Designing a nanobody against Dual oxidase 1

The target is the FAD-binding FR-type domain of Dual oxidase 1 from Caenorhabditis elegans.

Target sequence: QYYKKLEIVNAEILPSDIIYIEYRRPREFKYKSGQWVTVSSPSISCTFNESHAFSIASSPQDENMKLYIKAVGPWTWKLRSELIRSLNTGSPFPLIHMKGPYGDGNQE

Starting nanobody, numbered sequentially rather than by an antibody scheme: QVQLQESGGGLVQPGGSLRLSCAASGDISSFVAMGWYRQSPGKQRELVATILKYGTAYHVYSVKGRFTISRENAKNAWYLQMNSLKPEDTGVYYCHARRANEPFSWGQGTQVTVSS

This is the structural model for those sequences.
Amino acid sequence: QYYKKLEIVNAEILPSDIIYIEYRRPREFKYKSGQWVTVSSPSISCTFNESHAFSIASSPQDENMKLYIKAVGPWTWKLRSELIRSLNTGSPFPLIHMKGPYGDGNQE
Amino acid sequence: QVQLQESGGGLVQPGGSLRLSCAASGDISSFVAMGWYRQSPGKQRELVATILKYGTAYHVYSVKGRFTISRENAKNAWYLQMNSLKPEDTGVYYCHARRANEPFSWGQGTQVTVSS
């Protein structure tokens, strides 16, 4: 239900203030299309308990989780800045924590 | 491994301009970051500018407004336009690039000297 220290394996800075992150799905984590997760990061640690909800963009069968995150508030802007720093310098991406899955998923 | 080759360095007076080019031996559309570092005598290499896969550019404060990074995917190349050059910009300029989950590849460097 709560998964800590997940490693981002790919990130992209997309147009329109959208960021893309990709990380390995924990083996025990099962979800349905249409569900969401909450995400936090110790590297954005000014607010240790701050987390935000994002729809899961990957398929339940995919090896990796994929999220598209629009930068709209201080936390998402700081995440974007940290990802840019990692991309520019080659330093490791910030670790993330995930909680979920949430929602009813798509029916059927 | 992708090979990178810089060109465009040289000797220029203060206030002058140079355009550095980096040519890659392969397709650059998959690079997540590409850019320029420089090394002044007796100092460590420092980041100058980067451009990301979808066009987000970064310039270090000391060159912002004077240098502009750009790229041409069709030519497998990226560039550093250097205007209003100062003696403190003197150094060896290295281009660099990487794909996701890979270390940077580096060019061999091109000398830029700003002197009267």

All structures and binding effects described here are computed predictions, not experimental measurements.

Round 1 applies V32F, and predicted binding is greatly reduced. The binder's Val32, in CDR1, rests against target Leu87. With phenylalanine, no reliable binding pose emerges, suggesting that the ring is too bulky here.

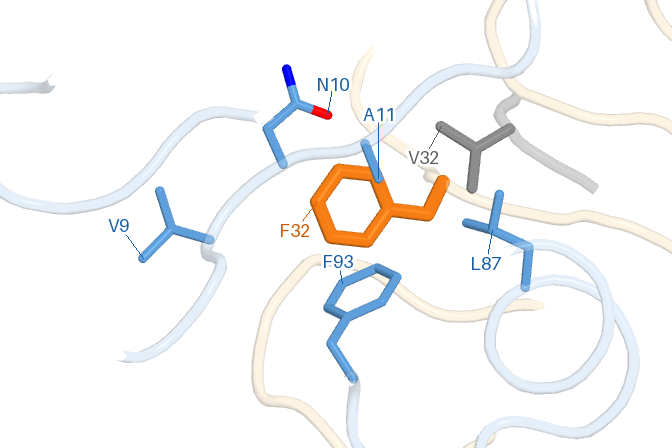
V32F near target Val9, Leu87 and Phe93, with the old side chain gray, the new one orange and target residues blue. Each close-up shows one of several predicted models, with close polar atoms joined by dashes; only those that persist from model to model count as bonds in the text.

For round 2, A33I, the predicted outcome is a large loss of affinity. Ala33 in CDR1 only grazes target Leu87, and the isoleucine variant cannot be placed with confidence. A light contact need not mean there is room to fill.

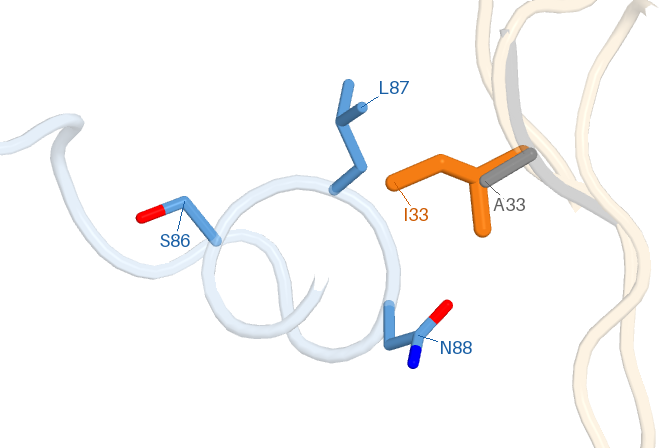
A33I laid onto the earlier pose, beside target Ser86, Leu87 and Asn88.

With L52I introduced in round 3, computed affinity falls sharply. Leu52 in CDR2 sits against a hydrophobic patch formed by target Ile13, Ile84 and Leu87. Isoleucine is the same size but branches closer to the backbone, and it leaves the pose uncertain, so shape probably matters as well as hydrophobicity.

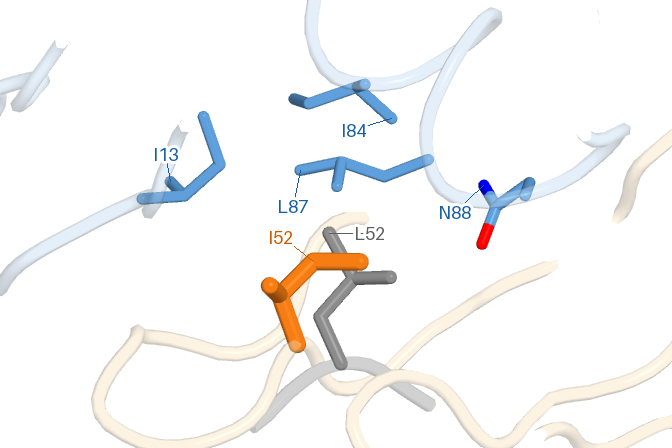
L52I with target Ile13, Ile84 and Leu87.

Round 4 tries Y54K; relative to the working design, still the starting sequence, predicted binding deteriorates badly. Tyr54 in CDR2 lies against target Glu12 and Leu14. Lysine could in principle pair with the glutamate, yet no convincing complex forms, perhaps because the ring's broad surface is gone.

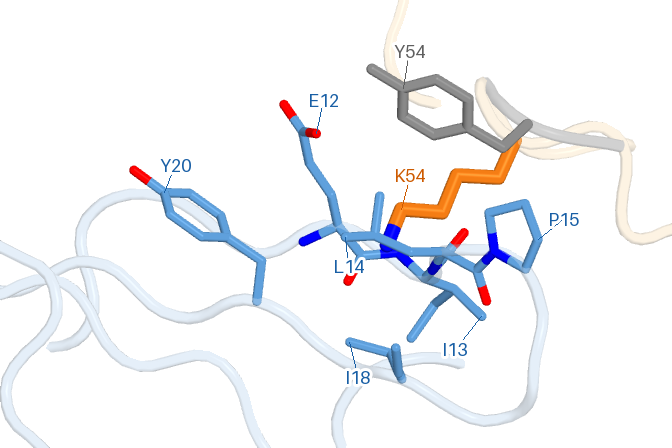
Y54K laid onto the earlier pose, near target Glu12, Leu14 and Pro15.

In round 5, the T56L variant is predicted to bind more strongly than the working design. Thr56 in CDR2 only brushes target Ile13, Arg80 and Ile84, whereas leucine settles against Ile84 on the target helix. The longer, nonpolar side chain likely reaches a surface that threonine covers poorly. T56L is carried forward.

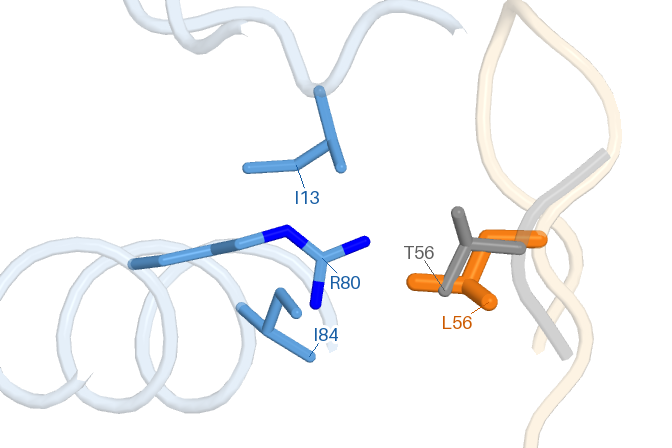
T56L with target Ile13, Arg80 and Ile84.

With Y58K applied in round 6, modelled binding is much weaker. Tyr58 in CDR2 leans on target Asn88, and with lysine the pose becomes doubtful. A flexible, charged chain seems a poor substitute for a flat ring against this helix.

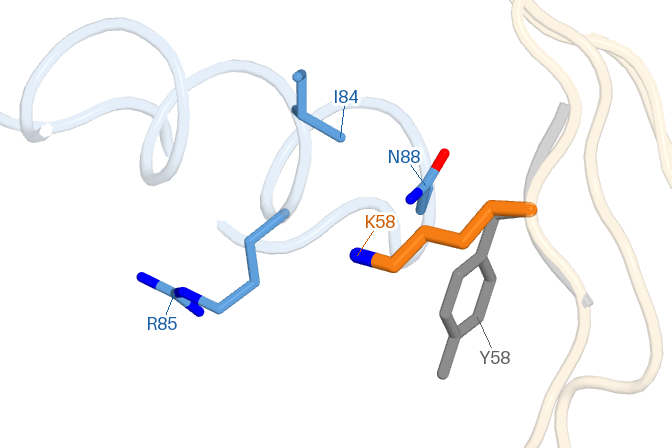
Y58K laid onto the earlier pose, beside target Ile84, Arg85 and Asn88.

For round 7, R98A, the prediction is a steep loss of affinity. Arg98 in CDR3 makes only glancing contact with target Phe93, yet the alanine variant has no dependable pose. That faint contact does not explain so large an effect.

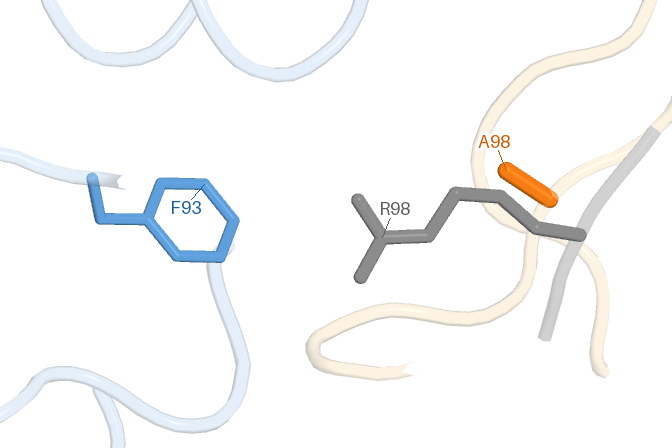
R98A laid onto the earlier pose, near target Phe93.

With R98L introduced in round 8, expected affinity drops steeply. Leucine might seem a natural partner for target Phe93, but the binder cannot be reliably positioned. Together with alanine, this suggests that binder position 98 needs length or positive charge.

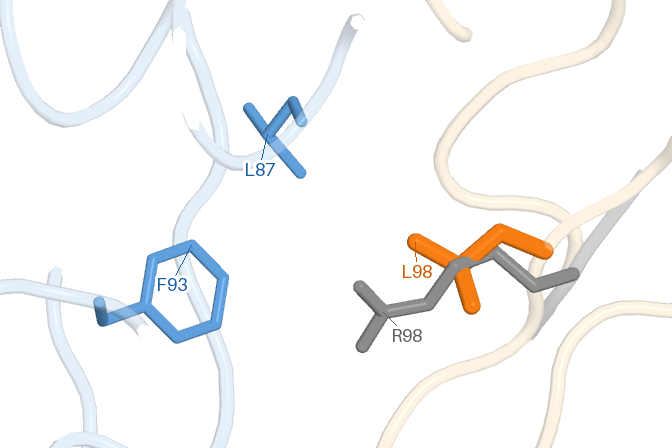
R98L laid onto the earlier pose, near target Leu87 and Phe93.

Round 9 tries L56F; against the working design, computed binding worsens. The ring keeps leucine's contact with target Ile84 and adds Ile13, but the binder's Lys53 stops packing against target Glu12. The extra bulk may shift CDR2, costing more than it gains.

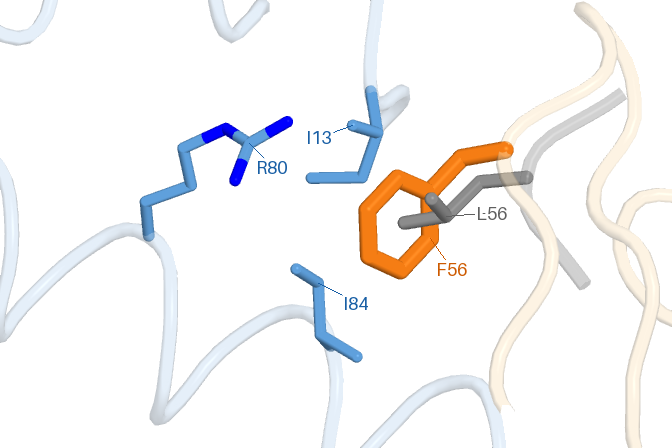
L56F with target Ile13, Arg80 and Ile84.

In round 10, the R98K variant is expected to bind more tightly than the working design. Arginine skims target Phe93, while lysine has no consistent target contact, so the contacts leave the gain unexplained. Lysine retains the length and charge that alanine and leucine lack, and its slimmer tip may suit CDR3 better. R98K joins T56L in the working design.

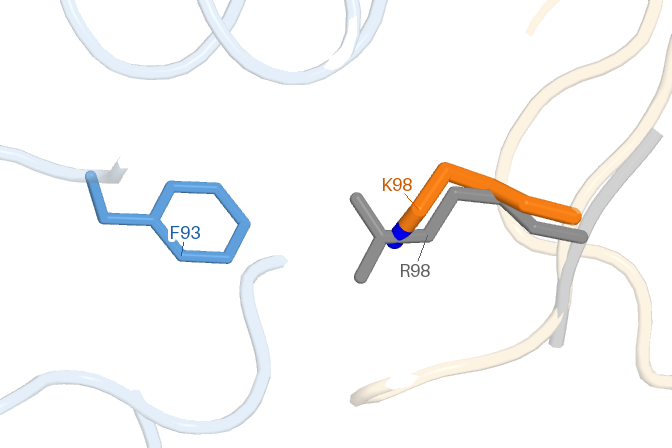
R98K beside target Phe93.

With Y54V applied in round 11, predicted binding is severely reduced. The binder's Tyr54 now hydrogen-bonds to target Glu12 and lies across Glu12, Leu14 and Pro15. Valine lacks both the reach and the hydroxyl, and gives no trustworthy pose. As with lysine, losing the tyrosine ring is the likely cause.

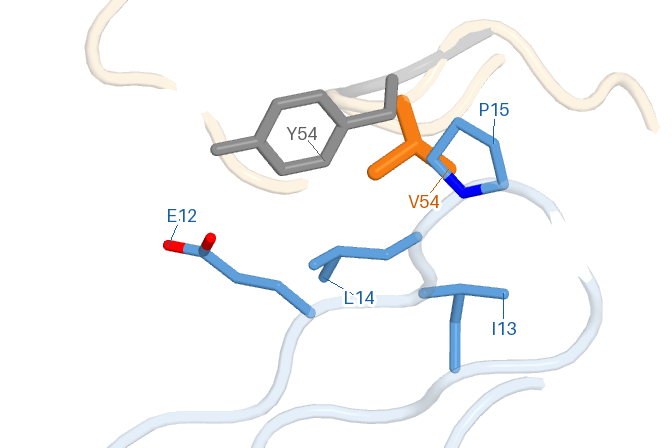
Y54V laid onto the earlier pose, near target Glu12, Leu14 and Pro15.

For round 12, F104Y, the computed outcome is a loss of affinity. Phe104 in CDR3 covers target Thr89 and Gly90, where the helix gives way to a loop. Tyrosine keeps Gly90 and hydrogen-bonds to the backbone of target Leu87, but gives up Thr89. The bond apparently does not repay the lost packing and the cost of taking a hydroxyl out of water.

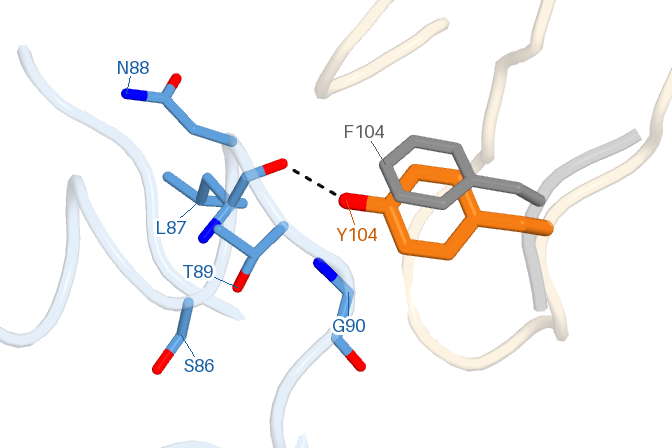
F104Y with target Leu87, Thr89 and Gly90.

With F104W introduced in round 13, modelled affinity falls. Tryptophan meets target Leu87 and Gly90 instead of Thr89 and Gly90. Elsewhere, binder Tyr37 gains a hydrogen bond to the backbone of target Thr89, while binder Asn101 loses its backbone bond to target Val9. Both larger rings lose the Thr89 packing, which suggests that phenylalanine fits this corner better.

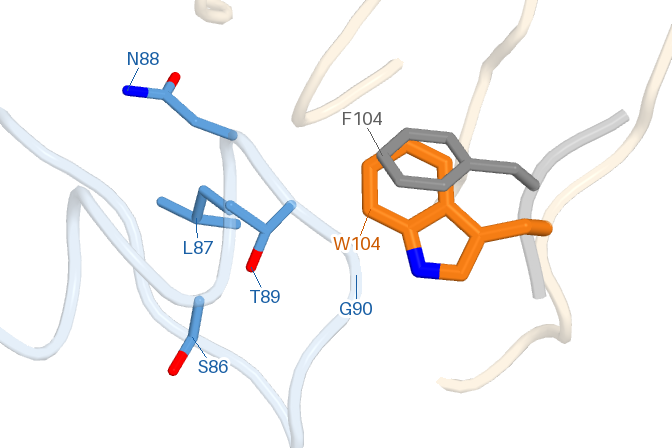
F104W with target Leu87, Thr89 and Gly90.

Round 14 tries T50A; relative to the working design, predicted binding deteriorates greatly. Thr50 in CDR2 both touches and hydrogen-bonds to target Asn88. Alanine has no hydroxyl to offer that amide and leaves the pose unresolved, so this polar pairing probably anchors the binder.

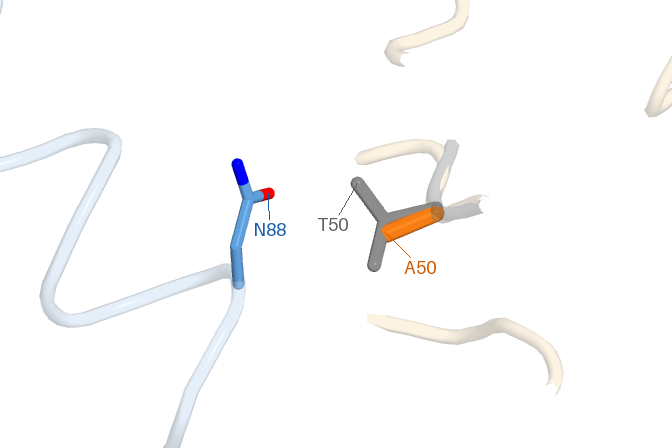
T50A laid onto the earlier pose, beside target Asn88.

In round 15, the L56W variant is predicted to bind far less strongly than the working design. Like phenylalanine, tryptophan adds target Ile13 to the Ile84 contact, and binder Lys53 loses its packing against target Glu12. The backbone bond between binder Asn101 and target Val9 also disappears. Beyond leucine, more bulk seems to bring more disruption.

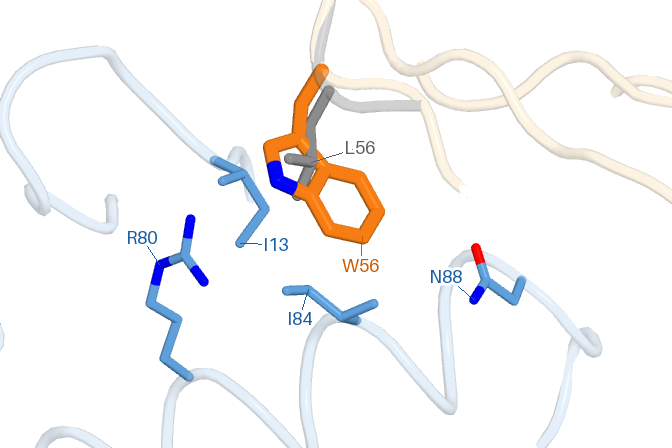
L56W with target Ile13, Arg80, Ile84 and Asn88.

With L52R applied in round 16, computed binding is sharply reduced. The binder's Leu52 nestles against target Ile13 and Leu87. With arginine the binder adopts a different pose, in which the new residue contacts target Gly90 and Phe93 and hydrogen-bonds to the backbones of Ser86 and Ser91. The original hydrophobic site probably cannot accommodate a long, charged side chain.

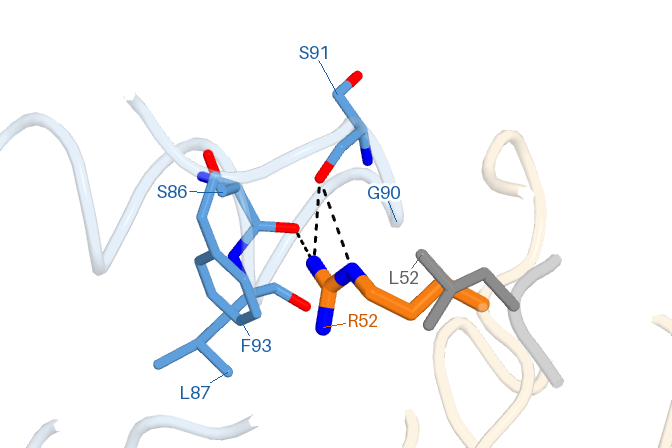
L52R with the old binder laid onto the new pose, near target Ser86, Gly90, Ser91 and Phe93.

For round 17, N101Y, the predicted outcome is a gain of affinity. Asn101 in CDR3 holds target Val9 through a backbone-to-backbone hydrogen bond. Tyrosine instead spreads over target strand residues Val9, Asn10 and Glu22 and hydrogen-bonds to Glu22. Framework Tyr37 also gains a bond to the backbone of target Thr89. That bond did not rescue F104W, so the new ring's own contacts are a plausible source of the gain. N101Y is kept.

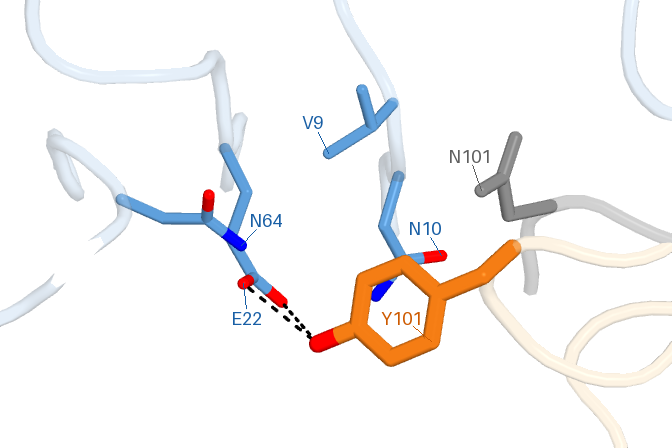
N101Y with target Val9, Asn10, Glu22 and Asn64.

The best design carries T56L, R98K and N101Y. It is predicted to bind far better than the starting nanobody, with a confidently modelled interface.

Final sequence: QVQLQESGGGLVQPGGSLRLSCAASGDISSFVAMGWYRQSPGKQRELVATILKYGLAYHVYSVKGRFTISRENAKNAWYLQMNSLKPEDTGVYYCHAKRAYEPFSWGQGTQVTVSS

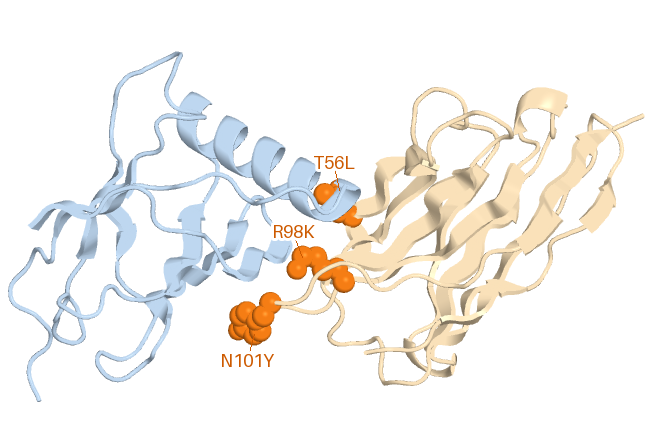
The whole final complex, with the target pale blue, the binder pale orange and the side chains that differ from the start as orange spheres.

The predictions favor a binder whose CDR2 spans the target's helix and neighboring strand. Target Ile13, Ile84 and Leu87 suit leucines at binder positions 52 and 56, with small residues, Val32 and Ala33, nearby in CDR1. Target Asn88 is best served by the hydroxyl of binder Thr50, flanked by Tyr58 and framework Leu47. Along the strand, binder Lys53 forms a salt bridge with target Glu12, and binder Tyr54 covers Glu12, Leu14 and Pro15. In CDR3, the favored residues are lysine at 98, tyrosine at 101 to reach target Glu22, and phenylalanine at 104 over target Thr89 and Gly90.

On the binder, the predictions disfavor extra bulk at 32 and 33, beta-branching or positive charge at 52, aromatic rings at 56, short nonpolar residues at 98 and larger rings at 104. They also argue against removing the hydroxyl at 50 or the tyrosines at 54 and 58. A new contact is best judged alongside whatever it displaces.